The starting design is a 125-residue nanobody set against a bacterial transposase, or possibly one domain of it.

Target sequence: MKHVVDKMLDKHQKLVHSEGVKILSHTQREIDEWVQHTVTIEGCDAPFKFRRTKKYRSLQGHKVNMTYYPETETVAGFDFEVMKVVRIKRF

Starting nanobody: DVQLVESGGGSVQAGGSLRLSCAASGKLSSTYVMGWFRQAPGKEREGVAAGLRSSGKTYYADSVKGRFTVSLDNAENTVYLQMNSLKPEDTALYYCAAWNILYLSKDLSSPHDYWGQGTQVTVSS

Structure prediction before any mutation:
């Protein structure tokens, strides 16, 4: 039986760390008390999503460090890869 | 304020081929996906194939893999669907759609989503 820590690591076993990646697009959409942030980066087809309580100045054109993992979202019968961002900071 | 115009639908016997085209009349950014959906009578609308404008990455429903090919002409804001080895179960109303990966929604009904009027494909046995 796996330890609790091992179960948490298994949940995030696909964690990816990227440093100095350029943000190509950044949108911010208010949903209830949250702001849904969505970015795209150079060299990746999938959108990167995270939620915060407020809007930021746009990250478009800036470099960031990110930690994220892939997730699948089904949109009208298509399975899209979406990256769930667990940590993002300006480079 | 984008309009999508489909063409190429029609009737064909099983084993035949058809090619659908869909042209966008307005400006689409590179974060848009253009793709095809279909709906047969009594069934839910389902995704068929799609392509991301920025990279050309393609997506296919399992039921059409190996038989259908989606392709994009970004210079003409056009998406194509080459349908080979057609089967009677491919009979449906085929819709072109365009949506933005920055604004994904479950039913593609947001103000950033565009739909064509549909073109009928009928495959007889």
């Amino acid at each position: 039986m796996k330890h609790v820590v091992d179960k948490m690591l298994d949940k995030h076993q696909k964690l990816v760390h990227s440093e100095g990646v350029k943000i190509l697009s950044h949108t911010q959409r208010e949903i209830d008390e949250w702001v849904q942030h969505t970015v795209t980066i150079e060299g990746c087809d999938a959108p990167f999503k995270f939620r915060r309580t407020k809007k930021y100045r746009s990250l478009q054109g800036h470099k960031v460090n990110m930690t994220y993992y892939p997730e699948t979202e089904t949109v009208a019968g298509f399975d899209f890869e979406v990256m769930k961002v667990v940590r993002i900071k300006r480079f | 304020d984008v309009q999508l115009v489909e063409s190429g639908g029609g009737s064909v016997q099983a084993g035949g081929s058809l090619r659908l085209s869909c042209a966008a009349s307005g400006k689409l950014s590179s974060t848009y996906v253009m793709g095809w959906f279909r709906q047969a009578p009594g069934k839910e609308r389902e995704g068929v194939a799609a392509g991301l404008r920025s990279s050309g990455k393609t997506y296919y429903a399992d039921s059409v893999k190996g038989r259908f090919t989606v392709s994009l002409d970004n210079a003409e804001n056009t998406v194509y669907l080459q349908m080979n080895s057609l089967k009677p179960e491919d009979t449906a109303l085929y819709y072109c759609a365009a949506w933005n990966i920055l604004y994904l929604s479950k039913d593609l009904s947001s103000p950033h989503d565009y739909w064509g009027q549909g073109t009928q494909v009928t495959v007889s046995s």

Numbering runs sequentially along each chain, not by an antibody scheme, and residues are the binder's unless marked as the target's. All structures here are modeled, and all binding outcomes are predictions drawn from them.

The nanobody sits mostly on strands. V33, F37, A50, Y59 and W99 gather around target F78 and F80, while L52, S55 and K57 in CDR2 meet target D45. CDR3 stretches from target P47 across S25, T27 and T38 to V75 and A76.

## Design 1: L108->D

Carrying L108->D, the binder is predicted to attach far less firmly. The leucine rests against target V75 and A76, and the variant has no reliable pose. Putting a charge on that nonpolar patch is probably costly.

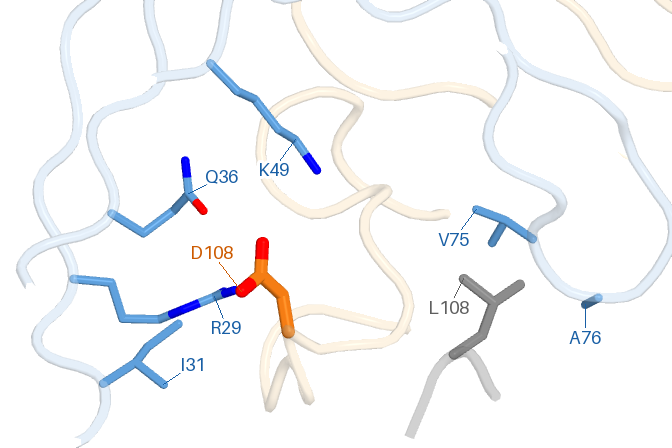
L108->D overlaid on the earlier pose near target V75 and A76, with the old side chain gray, the new one orange and target residues blue. Each close-up shows one of several predicted models, with close polar atoms joined by dashes; the discussion ignores those that don't recur across predictions.

## Design 2: Y103->F, K106->P, L108->M

These replacements probably leave binding much weaker. In the incumbent, Y103 touches target T27, L108 covers target V75 and A76, and K106 makes a backbone hydrogen bond with target A76. Proline lacks a backbone NH and could disturb that pairing, but no dependable pose emerges and the blame cannot be divided.

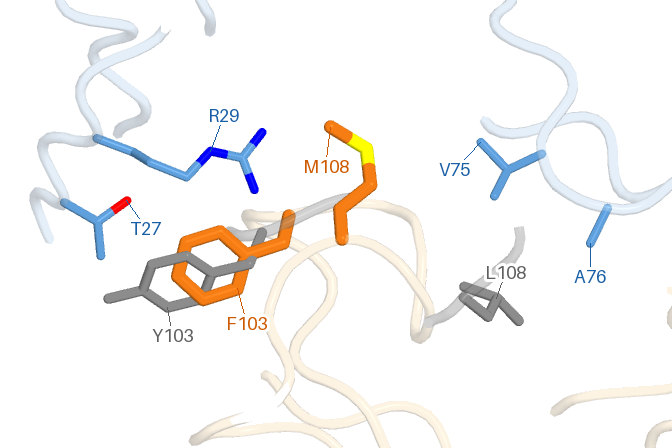
Y103->F and L108->M with target T27, R29, V75 and A76.

## Design 3: K57->R

In terms of predicted binding, K57->R is an improvement. Lysine merely lies against target D45, whereas arginine forms a salt bridge with it, and S55 also settles against that aspartate. The broad guanidinium group likely pairs better with the carboxylate. This design becomes the incumbent.

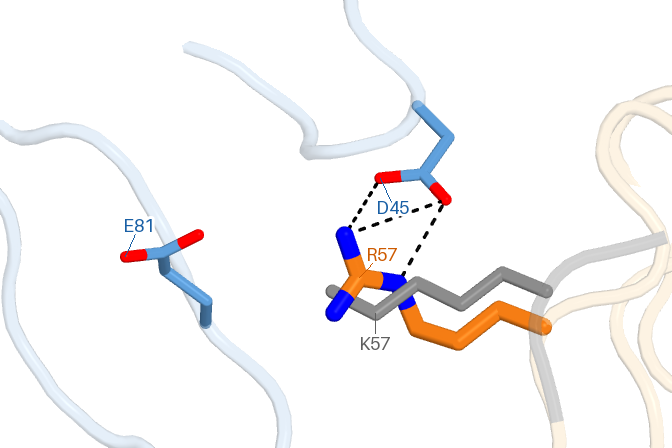
K57->R with target D45 and E81.

## Design 4: L104->F

The L104->F variant is expected to engage the target much less strongly than the incumbent. Phenylalanine keeps leucine's contact with target V75, reaches target F80 and adds a backbone hydrogen bond to target R29. Those apparent gains do not explain the loss.

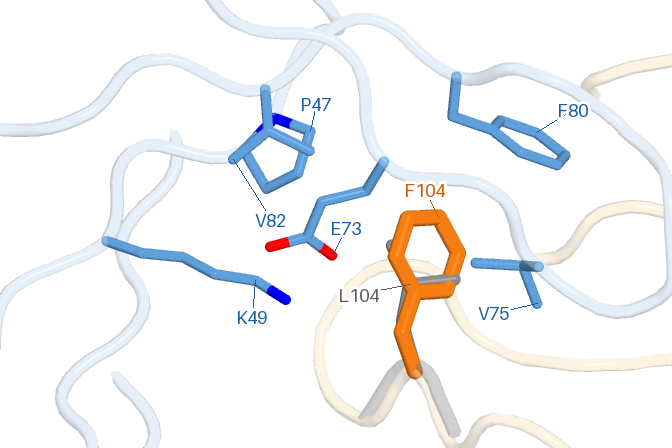
L104->F with target E73, V75 and F80.

## Design 5: W99->F

The W99->F variant's modeled binding roughly parallels the incumbent's. The smaller ring keeps target F80 but loses target F78. L104 shifts from target V75 to F80, Y59 reaches target D79, and target A76 trades its L108 contact for a backbone hydrogen bond with G47. These changes may cancel out, and the incumbent stays.

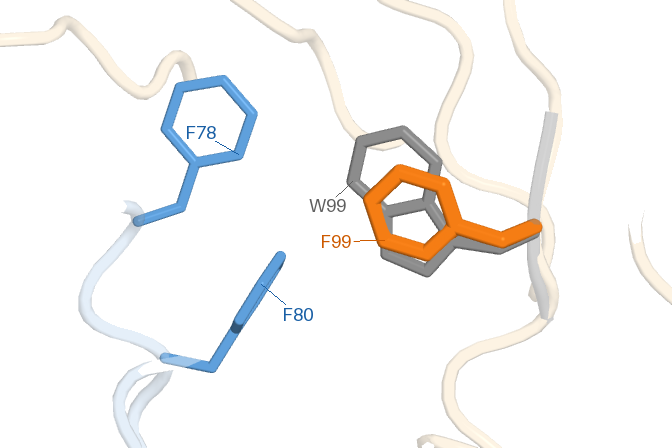
W99->F with target F78 and F80.

## Design 6: W99->F, N100->S, L104->F

With these replacements, the binder is predicted to attach more firmly. F99 touches target F80, while F104 contacts target E73, V75 and F80 and hydrogen-bonds through its backbone to target R29. Position 100 has no lasting target contact before or after.

Neither phenylalanine helps alone. Perhaps shrinking residue 99 makes room for a ring at 104, though serine could also matter by shaping the loop. All three replacements join R57 in the new incumbent.

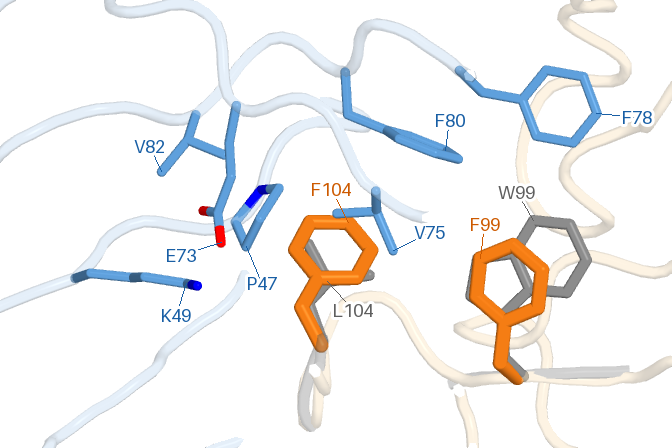
W99->F and L104->F with target E73, V75, F78 and F80.

## Design 7: T31->V, S54->V, Y59->F

This combination probably makes binding far looser. In the incumbent, T31 grazes target S25, S54 grazes target D45, and Y59 lies against target F78 and F80. Each replacement removes a hydroxyl, but without a trustworthy pose I cannot say which matters.

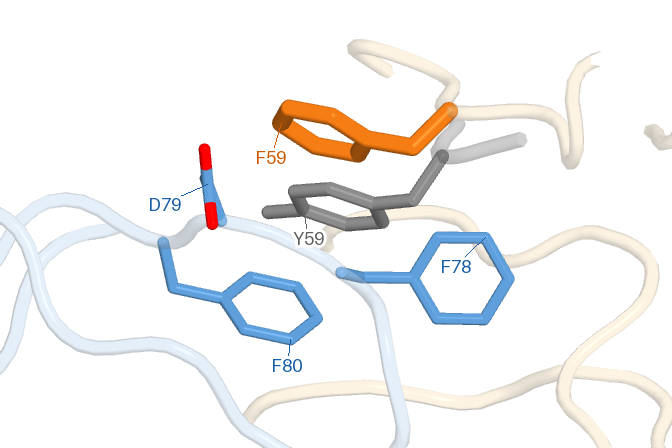
Y59->F with target F78, D79 and F80.

## Design 8: S30->N, F104->L, P111->E

For predicted binding, this set is neither a clear gain nor a loss. Positions 30 and 111 make no consistent target contact in either form. Leucine at 104 keeps target V75 and F80 but gives up target E73 and R29. Meanwhile, L108 moves from target A76 to V75, and G47 hydrogen-bonds to the target A76 backbone. The ring at 104 seems dispensable in this setting, but the incumbent stays.

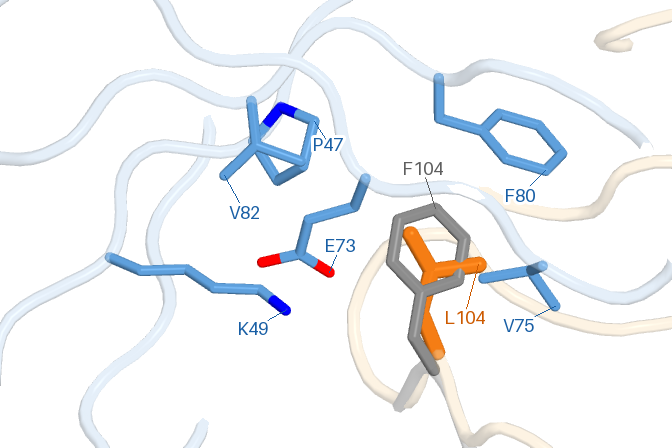
F104->L with target E73, V75 and F80.

## Design 9: I101->M

The I101->M variant is expected to bind much less strongly. Methionine preserves isoleucine's contact with target P47 and adds target F80, so the contacts don't account for the drop. Possibly the branched isoleucine braces CDR3 better than a flexible chain.

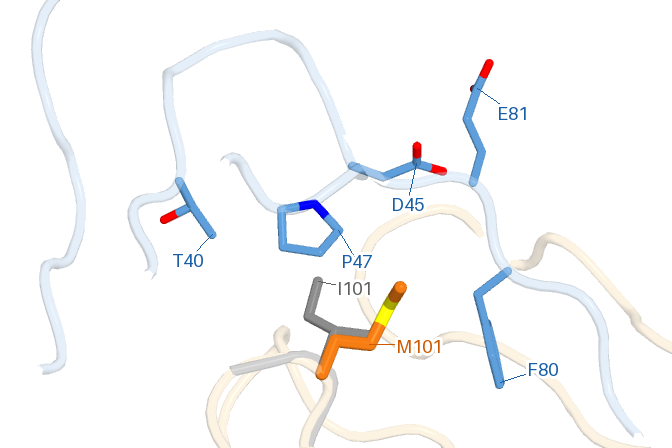
I101->M with target P47 and F80.

## Design 10: S55->M

In the model, S55->M underperforms the incumbent by a wide margin. Methionine still touches target D45 but cannot replace serine's hydrogen bond. The carboxylate apparently prefers a small polar donor to a greasy neighbor.

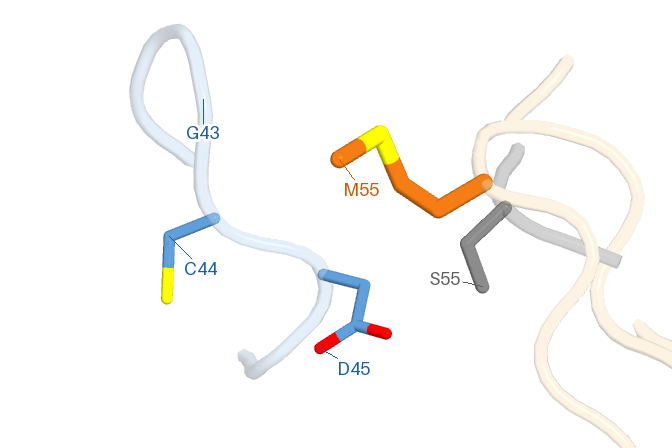
S55->M with target G43, C44 and D45.

## Design 11: F99->Q

Carrying F99->Q, the binder is expected to hold on far less firmly. The ring that meets target F80 becomes a polar amide, and no convincing pose results. Glutamine is likely a poor partner for this aromatic surface.

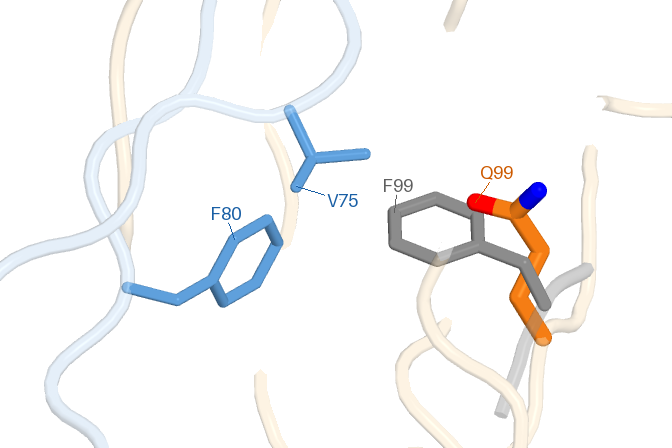
F99->Q with target V75 and F80.

## Design 12: L108->Y

L108->Y probably leaves the binder much more loosely bound. Leucine touches target A76, but tyrosine meets target I31 instead. Y103 and F104 gain backbone hydrogen bonds to target R29 and K49, respectively, while the R57 salt bridge and L102's contact with target T38 disappear. The bulky ring seems to displace the binder.

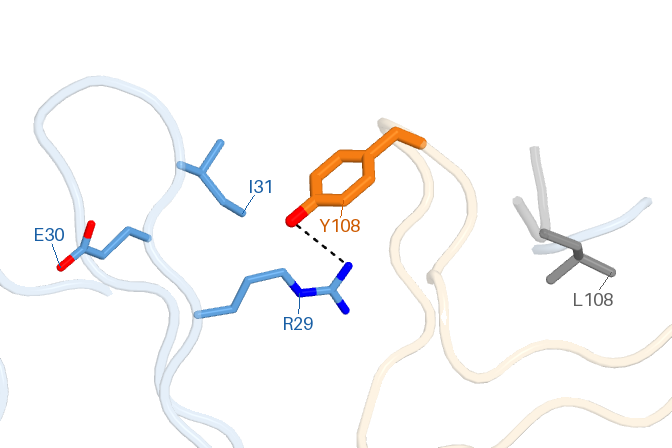
L108->Y near target R29, E30 and I31, with the old binder overlaid on the new pose.

## Design 13: A50->S, L52->Y, F99->Y

In predicted binding, this trio is a large step backward. The original residues touch target F78, D45 and F80, respectively, and the variant cannot be placed with confidence. Added hydroxyls near the target's rings or extra bulk at 52 could be responsible, but none is isolated.

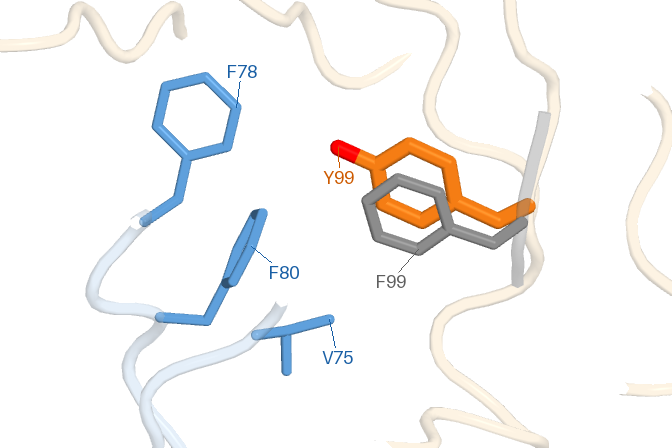
F99->Y with target V75, F78 and F80.

## Design 14: A50->F

The A50->F variant is predicted to engage far less strongly. The ring keeps alanine's contact with target F78 and reaches target A76, but F37 loses target F78, L108 slides from target A76 to V75, and the R57 salt bridge breaks. New contacts from A61 and F99 do not compensate, suggesting that the ring crowds a snug site.

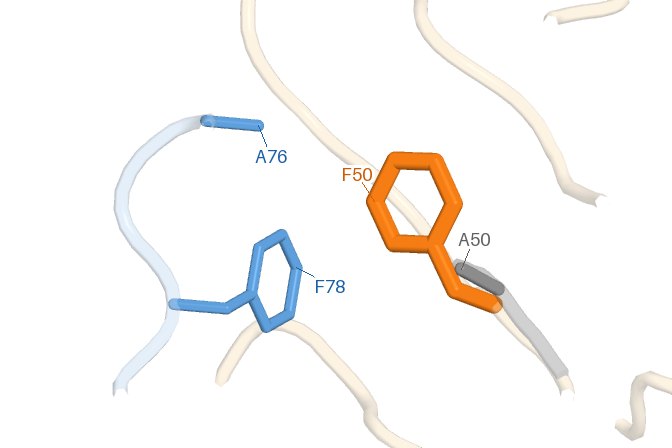
A50->F with target A76 and F78.

## Design 15: A50->V, S55->T, F104->G

This variant's computed binding falls well short of the incumbent's. V50 still touches target F78, but T55 loses the hydrogen bond to target D45. G104 gives up target V75, F80 and the bond to R29, only brushing target R29, K49 and E73. F99 gains target V75 and L102 a backbone hydrogen bond to target T38. Either the lost bonds or the missing ring could explain the drop, as could added bulk at 50.

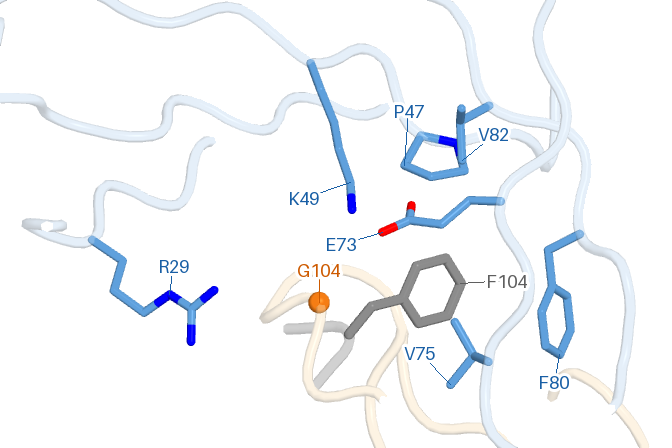
F104->G with target R29, E73, V75 and F80.

## Design 16: F99->I

Carrying F99->I, the binder is predicted to attach much less firmly. Isoleucine fails to maintain the contact with target F80. G47 gains its bond to target A76 and L108 shifts to target V75, but design 8 tolerates both changes, which points to the lost ring. Hydrophobicity alone seems insufficient here.

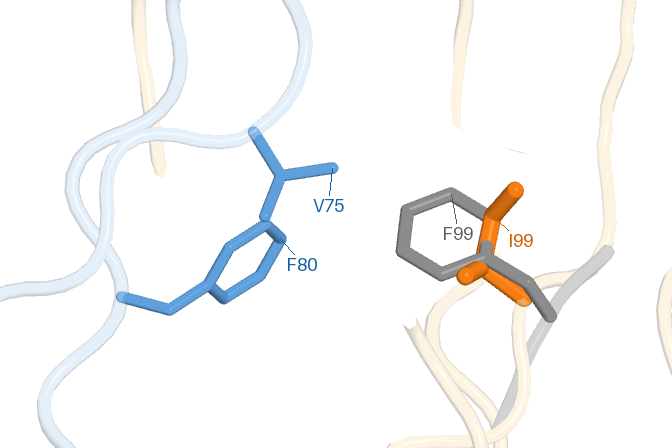
F99->I with target V75 and F80.

## What the target wants

Design 6 is the best overall, carrying K57->R, W99->F, N100->S and L104->F. It is predicted to bind far better than the start, with moderate confidence in the interface.

Final nanobody: DVQLVESGGGSVQAGGSLRLSCAASGKLSSTYVMGWFRQAPGKEREGVAAGLRSSGRTYYADSVKGRFTVSLDNAENTVYLQMNSLKPEDTALYYCAAFSILYFSKDLSSPHDYWGQGTQVTVSS

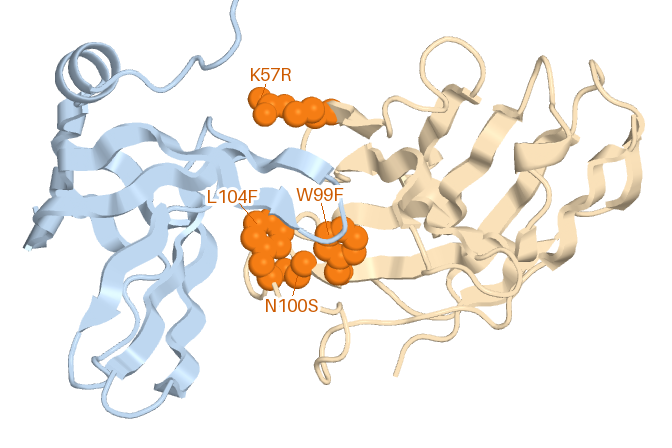
The final complex, with the target pale blue, the binder pale orange and side chains that differ from the start as orange spheres.

The predictions favor a fitted nonpolar surface around target V75, A76, F78 and F80. That means phenylalanine or tryptophan at 99, a small alanine at 50 and leucine at 108, with V33, F37 and Y59 alongside. Position 104 takes leucine or phenylalanine, the latter favored only together with F99 and S100. Isoleucine at 101 suits target P47, while L102 and Y103 cover the strand around target T27.

At target D45, the predictions favor polar partners, namely serine at 55 and arginine at 57. They disfavor charge at 108, large rings at 50 or 108, glutamine or isoleucine at 99, and methionine at 55 or 101. Extra contacts are no guarantee of better predicted binding, especially when they cost the bonds to target D45.